Interviewer: What is the target, and where does the binder sit?

Designer: It is a sugar transferase from Campylobacterales. The site is a stretch of helices and loops mixing aromatic, polar and charged side chains, and a 64-residue minibinder lays two helices across it. Structures and outcomes here are inferred from computer predictions, not measured.

Interviewer: The target sequence is: MKKDKIQIAEHILQNCYWGNTTMTPGFIIEHINDKDFARTIFSAIFQNSLTMFEDLKIIDNEEWIKEFIISQNQRLGYHKRFYYEERLDELIAHYGIKDVGKRREVYPVI

The starting binder, our first parent, is: MIEFTPEEEERFFELLLEIAEELAFEAAEPGQSDQTRKALRQAFATAAELFIQAILKREEREAQ

Predicted structure:
């Protein structure tokens, strides 16, 4: 399903931030071309979105999305939940990423 | 002065992302109470707000 950028931004605010921020849809559109802002939006989508591939369309630069996936993969070992590993595998397959590197190992605290 | 080097700023952004990830993870724990989940989701949004303020401050600095 295809949505315009305003509709996508509204969905992100409702479903990834639960309306708990001062951001507006327009604020997201205005700043999404700042790479660090896009990274925080990607992270919120990855953590919380039930429709992450549709929401990721807010980020036009596919090379940024691939970079964010690789970075997330390196941090994933902290979160042992099957759900996060499966979501990341879906992203890797969807964007055709060939060299994702190793995931960070989870170390038990003694 | 409270100014970060570019490397320190990148580390700050990484820490905020990690904190937000931790909060989202805790909010999703099975058996988490509704009140605690709502509080964790609010904290997640607060971490996002701090990230936004850091970005806006950088934009202000670079506009000079």
């Amino acid at each position: 399903m295809k949505k315009d950028k305003i509709q996508i931004a509204e969905h992100i605010l409702q479903n990834c931030y639960w309306g708990n921020t001062t951001m507006t849809p327009g604020f997201i559109i205005e700043h999404i071309n700042d790479k660090d802002f896009a990274r925080t939006i990607f992270s919120a989508i990855f953590q919380n979105s039930l429709t992450m591939f549709e929401d990721l369309k807010i980020i036009d630069n596919e090379e940024w999305i691939k970079e964010f996936i690789i970075s997330q993969n390196q941090r994933l070992g902290y979160h042992k939940r099957f759900y996060y590993e499966e979501r990341l595998d879906e992203l890797i397959a969807h964007y055709g990423i060939k060299d994702v590197g190793k995931r960070r190992e989870v170390y038990p605290v003694i | 002065m409270i100014e970060f080097t570019p490397e320190e700023e990148e580390r700050f952004f990484e820490l905020l992302l990690e904190i937000a990830e931790e909060l989202a993870f805790e909010a999703a724990e099975p058996g988490q109470s509704d009140q605690t989940r709502k509080a964790l989701r609010q904290a997640f949004a607060t971490a996002a707000e701090l990230f936004i303020q850091a970005i806006l401050k950088r934009e202000e600095r670079e506009a000079q």

We begin with binder Ala45, which rests against target Asn20. Tell me plainly whether Ala45→Leu helps or harms binding.

Designer: It harms predicted binding. The variant has no reliable placement, perhaps because leucine crowds that target loop. The parent stays, as it does after any loss.

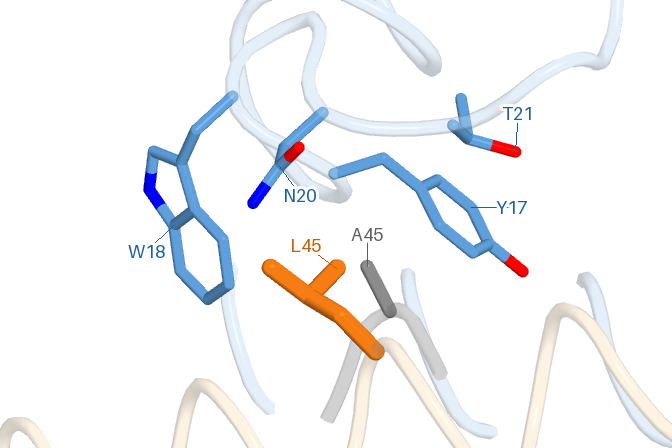
Ala45→Leu, with the old side chain gray, the new one orange, and target residues including Trp18 and Asn20 blue. Only one of the repeated predictions is pictured each time, with dashes for its possible hydrogen bonds; the description keeps to bonds found in a majority of the models.

Interviewer: Binder Glu21 touches target Gln47, hydrogen-bonds to Gln72 and forms a salt bridge with Arg75. What's the verdict on Glu21→Pro?

Designer: Unfavourable, with weaker predicted binding and an uncertain pose. Proline cannot supply those polar bonds and probably distorts the first helix.

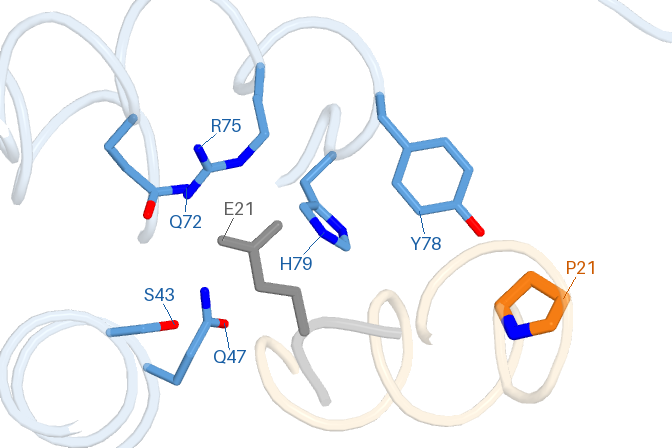
Glu21→Pro, overlaid on the parent's pose, near target Gln47, Gln72 and Arg75.

Interviewer: Binder Pro30 grazes target Arg81, Arg41 lies against target Trp18, and Glu49 hydrogen-bonds to target Thr22. What's the outcome of Pro30→Asp, Arg41→Phe and Glu49→Ser together?

Designer: A predicted reduction, with no dependable pose. Serine may be too short to reach Thr22, but any of the three could be responsible.

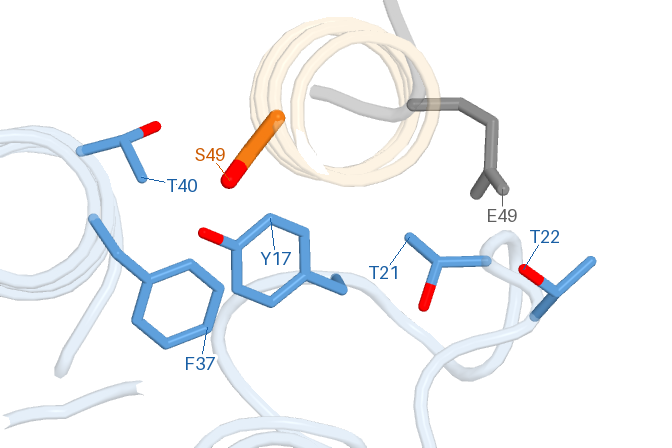
Glu49→Ser, overlaid on the parent's pose, near target Thr21 and Thr22.

Interviewer: Binder Ala24 sits against target Gln47. Should Ala24→His keep, gain or lose binding?

Designer: It is expected to lose binding. Its placement is unclear, though a rigid ring may fit poorly here.

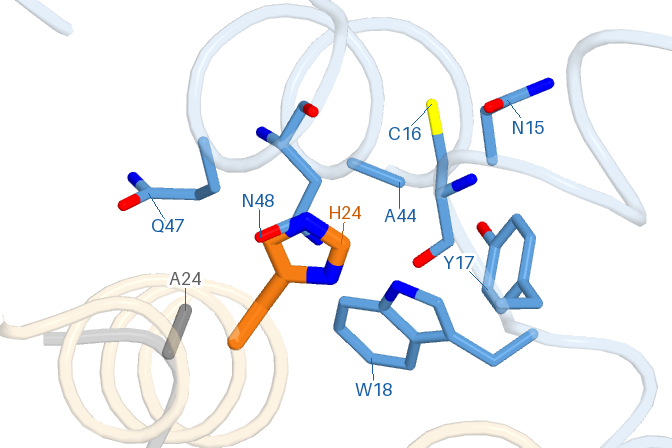
Ala24→His, overlaid on the parent's pose, near target Trp18, Gln47 and Asn48.

Interviewer: Binder Leu56 leans on target Phe27. Does Leu56→Tyr help or harm?

Designer: It harms modelled binding, and no clear pose emerges. This hydrophobic contact may suit leucine better than a larger, polar-tipped ring.

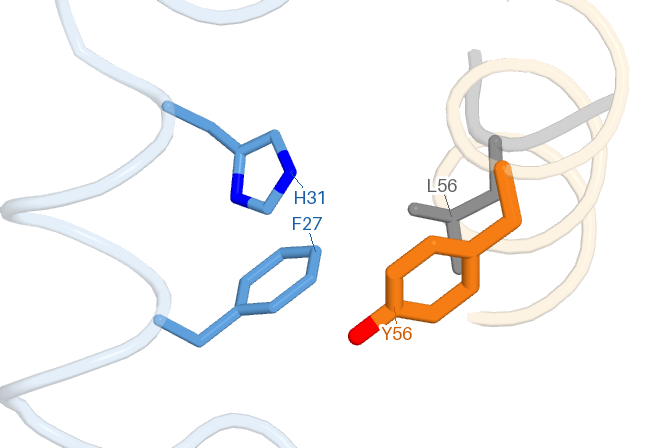
Leu56→Tyr beside target Phe27 and His31.

Interviewer: Binder Leu17 meets target Arg39 and Thr40, Gln42 brushes target Asn20, and Glu49 bonds to target Thr22. What's the verdict on Leu17→Glu, Gln42→Thr and Glu49→Gln?

Designer: Unfavourable in the prediction, with the pose unresolved. Burying a charge where leucine sat could be costly, but this round doesn't isolate that.

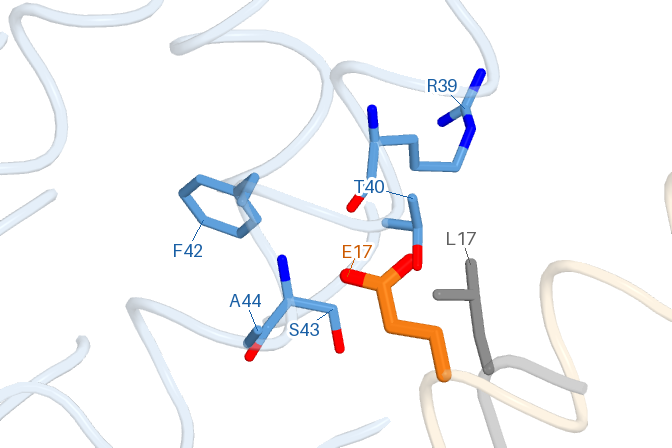
Leu17→Glu, overlaid on the parent's pose, near target Arg39 and Thr40.

Interviewer: Binder Ala28 has no consistent target contact. What's the binding outcome of Ala28→Arg?

Designer: A large predicted improvement, making this the parent. Arginine hydrogen-bonds to the backbone of target Gln47 and lies against Tyr84, while binder Glu21 gains a hydrogen bond to target Ser43. The long side chain apparently spans a gap that alanine cannot.

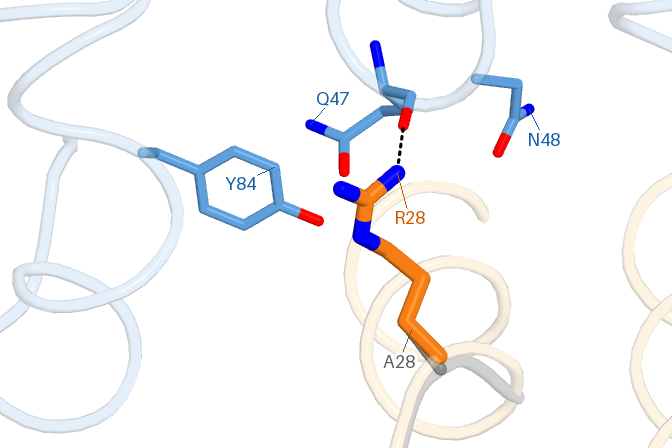
Ala28→Arg beside target Gln47, Asn48 and Tyr84.

Interviewer: Binder Phe25 nestles among target His79, Lys80, Tyr83 and Tyr84. Binder Gln42 skims target Asn20, and Phe44 meets target Tyr17, Trp18 and Ala44. With Phe25→Arg, Gln42→Lys and Phe44→Ala, is binding kept, gained or lost?

Designer: A large loss is expected. Arg25 touches target Tyr84 and hydrogen-bonds to Gln47, Lys42 still only skims Asn20, and the new alanine holds nothing steadily. Binder Glu22 loses its salt bridge to target Lys80, and binder Ala24 and Ala48 lose their packing. Removing two aromatic rings is the likely cost, though their shares are unknown.

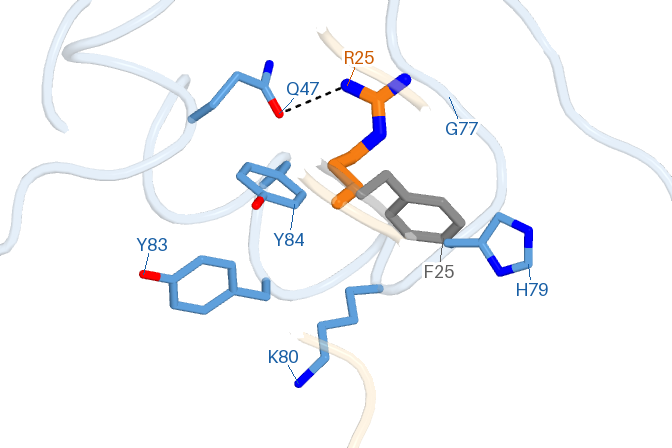
Phe25→Arg beside target Gln47, His79 and Tyr84.

Interviewer: The parent retains Phe25 in that cluster, Arg41 on target Trp18, and Arg58 paired with target Asp34 and Asp36. Do Phe25→Gly, Arg41→Pro and Arg58→Pro help or harm?

Designer: They harm predicted binding greatly, leaving no trustworthy pose. All three remove contacting side chains and probably destabilize the helices.

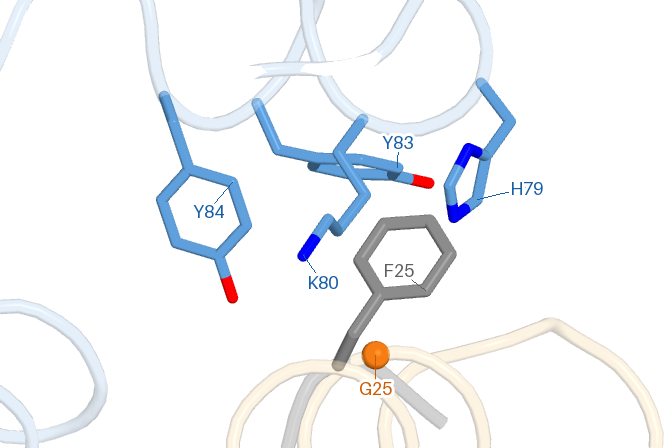
Phe25→Gly, overlaid on the parent's pose, near target His79, Lys80, Tyr83 and Tyr84.

Interviewer: Binder Glu10 has no steady partner, Phe25 sits as before, and Glu49 touches target Thr21 and bonds to Thr22. What's the verdict on Glu10→Gln, Phe25→Tyr and Glu49→Asp?

Designer: Favourable: predicted binding improves, and all three carry forward. Gln10 hydrogen-bonds to target Asp36. Tyr25 keeps most of the ring's packing and adds a hydrogen bond to the backbone of target His79. Asp49 preserves the threonine contacts, and binder Ala45 now touches target Thr21. Either new bond, or removing a negative charge near Asp36, might explain the gain.

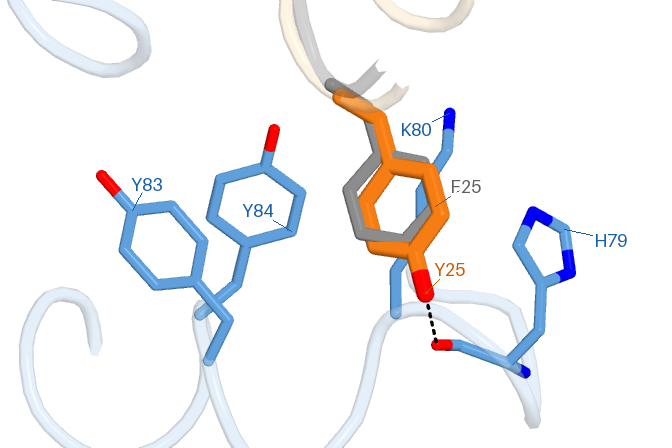
Phe25→Tyr beside target His79, Lys80 and Tyr84.

Interviewer: Binder Arg28 now bonds to target Gln47 and touches Tyr83. Binder Phe44 still meets target Tyr17, Trp18 and Ala44, while binder Phe51 covers target Asp36 and Thr40. What comes of Arg28→Ile, Phe44→Val and Phe51→Asn?

Designer: A large reduction in computed binding, without a settled pose. Losing arginine's hydrogen bond and two broad rings together probably strips too much from the interface.

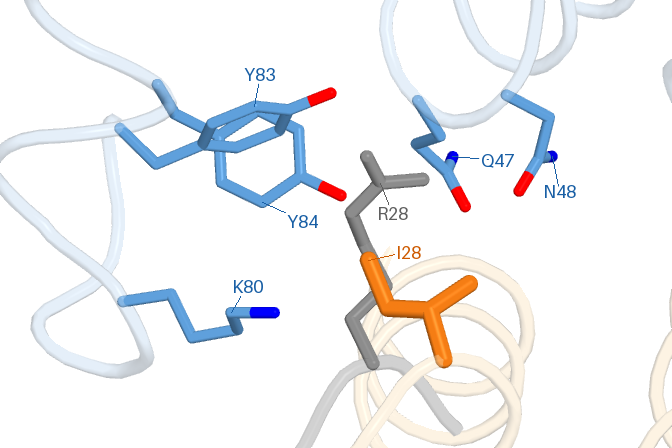
Arg28→Ile beside target Gln47, Tyr83 and Tyr84.

Interviewer: Binder Phe13 touches target Asp36, Ala24 touches target Gln47, and Phe44 has those same partners. Should Phe13→Ile, Ala24→Glu and Phe44→Arg keep, gain or lose binding?

Designer: A gain is expected, and this becomes the parent. Ile13 still touches Asp36. Glu24 fits against target Trp18, Gln47 and Asn48, hydrogen-bonding to the last. Arg44 bonds to the backbone of target Cys16 and lies along Tyr17.

Elsewhere, binder Glu21 trades packing for a backbone hydrogen bond to target Gln47, binder Tyr25 picks up target Gln47 and Gln72, and binder Ala48 loses target Tyr17. Flexible polar side chains seem to suit this patch, and the opposite charges may balance each other, but no single substitution can take the credit.

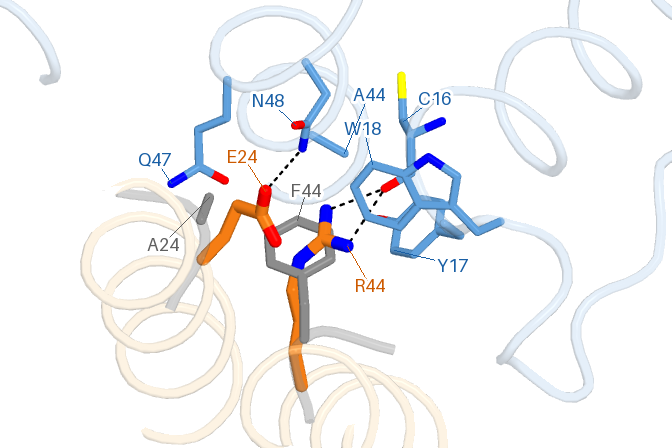
Phe44→Arg and Ala24→Glu beside target Cys16, Tyr17, Trp18, Gln47 and Asn48.

Interviewer: With binder Arg44 on target Cys16 and Tyr17, tell me plainly whether Arg44→Tyr helps or harms.

Designer: It harms predicted binding severely, and the placement becomes uncertain. Phenylalanine served here earlier, so rings aren't excluded outright. With binder Glu24 present, arginine's charge and backbone bond may matter more.

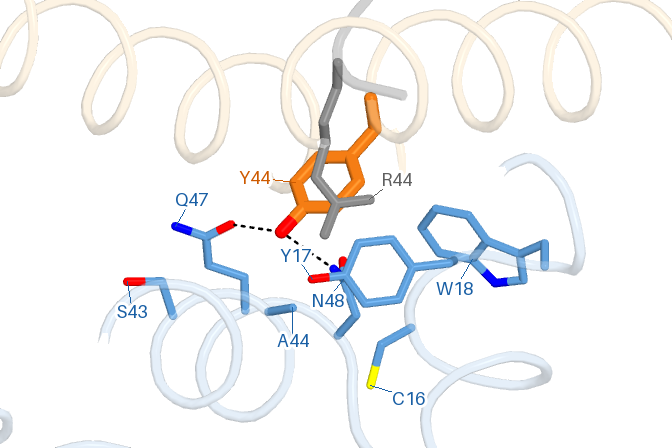
Arg44→Tyr beside target Cys16, Tyr17 and Trp18.

Interviewer: In this parent, Arg28 hydrogen-bonds to target Asn48, Tyr84 and the Gln47 backbone. What's the verdict on Arg28→Met?

Designer: Unfavourable, with weaker modelled binding. Met28 makes only a backbone hydrogen bond to target Arg81. Length alone seems insufficient without arginine's hydrogen-bond donors.

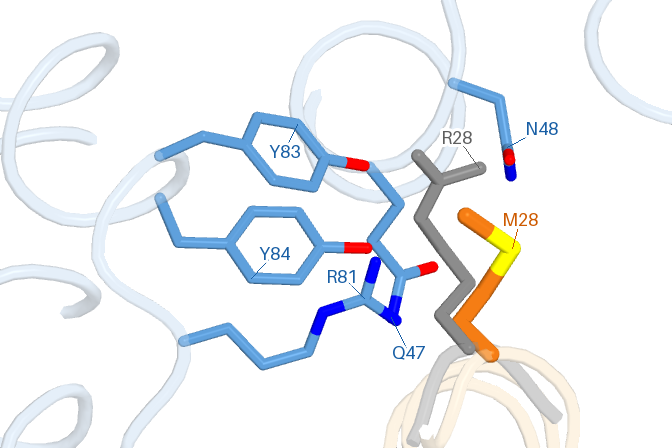
Arg28→Met beside target Gln47, Asn48, Arg81 and Tyr84.

Interviewer: Binder Ala48 currently lacks a stable contact. What's the binding outcome of Ala48→Ile?

Designer: A predicted improvement, so it joins the parent. Isoleucine reaches target Tyr17, probably filling space with its larger hydrophobic side chain.

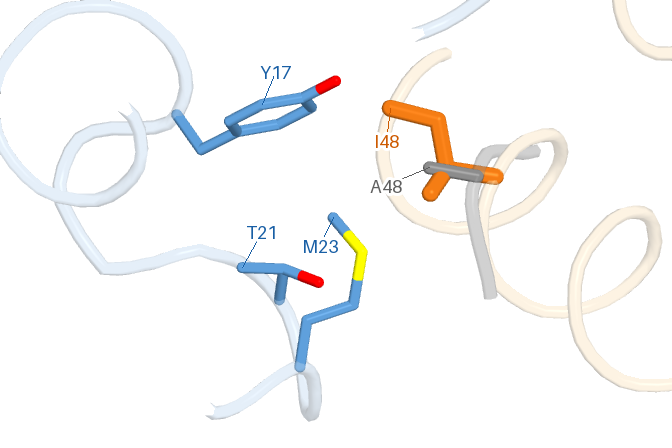
Ala48→Ile beside target Tyr17, Thr21 and Met23.

Interviewer: Binder Glu24 touches target Trp18, Gln47 and Asn48, bonding to Asn48. Should Glu24→Tyr keep, gain or lose binding?

Designer: It is expected to lose a great deal. Tyrosine retains those contacts and adds a bond to the Gln47 backbone, but binder Arg28 loses its own bond there. The ring may displace arginine while removing a helpful neighbouring negative charge.

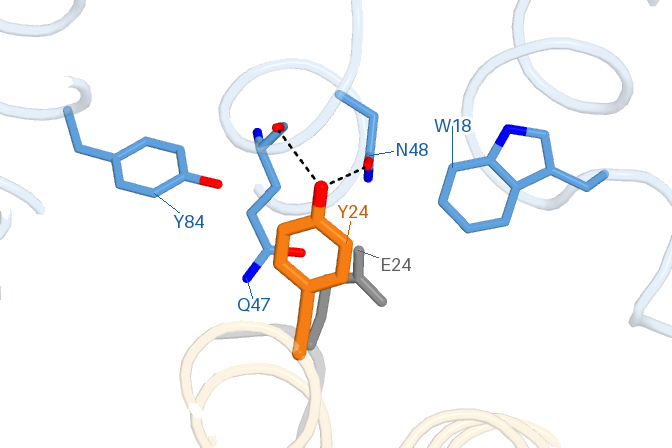
Glu24→Tyr beside target Trp18, Gln47 and Asn48.

Interviewer: From the same glutamate, with the same partners, does Glu24→Arg help or harm?

Designer: It harms computed binding badly, with no convincing pose. A positive charge here may repel binder Arg28 and Arg44.

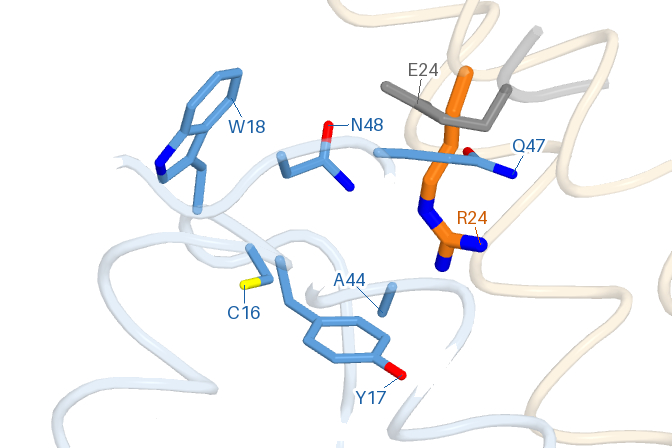
Glu24→Arg beside target Tyr17, Trp18, Gln47 and Asn48.

Interviewer: Which design comes out best overall?

Designer: The parent carrying Glu10→Gln, Phe13→Ile, Ala24→Glu, Phe25→Tyr, Ala28→Arg, Phe44→Arg, Ala48→Ile and Glu49→Asp. Its interface is confidently modelled, and its predicted binding is far better than the starting binder's.

Its sequence is: MIEFTPEEEQRFIELLLEIAEELEYEAREPGQSDQTRKALRQARATAIDLFIQAILKREEREAQ

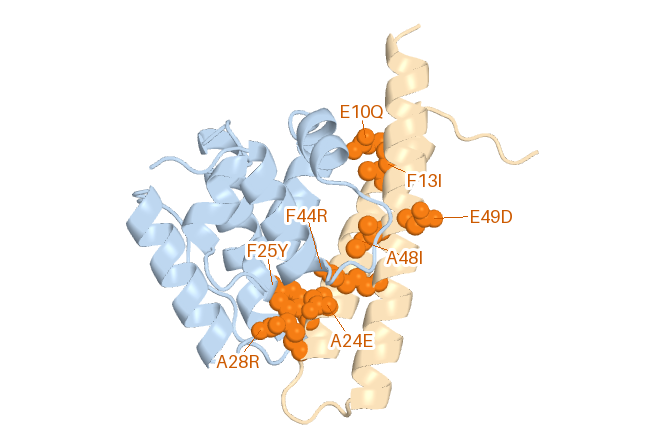
The whole final complex, with the target pale blue, the binder pale orange and side chains that differ from the start as orange spheres.

Interviewer: What does this target want from a binder?

Designer: The predictions favor hydrogen bonds around target Gln47 and Asn48, supplied by arginine at binder position 28 and glutamate at 24. They also favor arginine at 44, reaching the target's Cys16 backbone, and isoleucine at 48 against target Tyr17. Single substitutions support each of these, and the polar contacts of binder Glu21 look worth keeping. An aromatic ring at 25 and hydrophobic side chains at 17 and 51 also seem useful, though that evidence comes from combined changes.

On the binder, the predictions argue against proline or glycine at helical contacts, histidine, tyrosine or arginine at 24, and methionine at 28. They also disfavor tyrosine at 44 alongside Glu24, and the extra bulk of leucine at 45 or tyrosine at 56.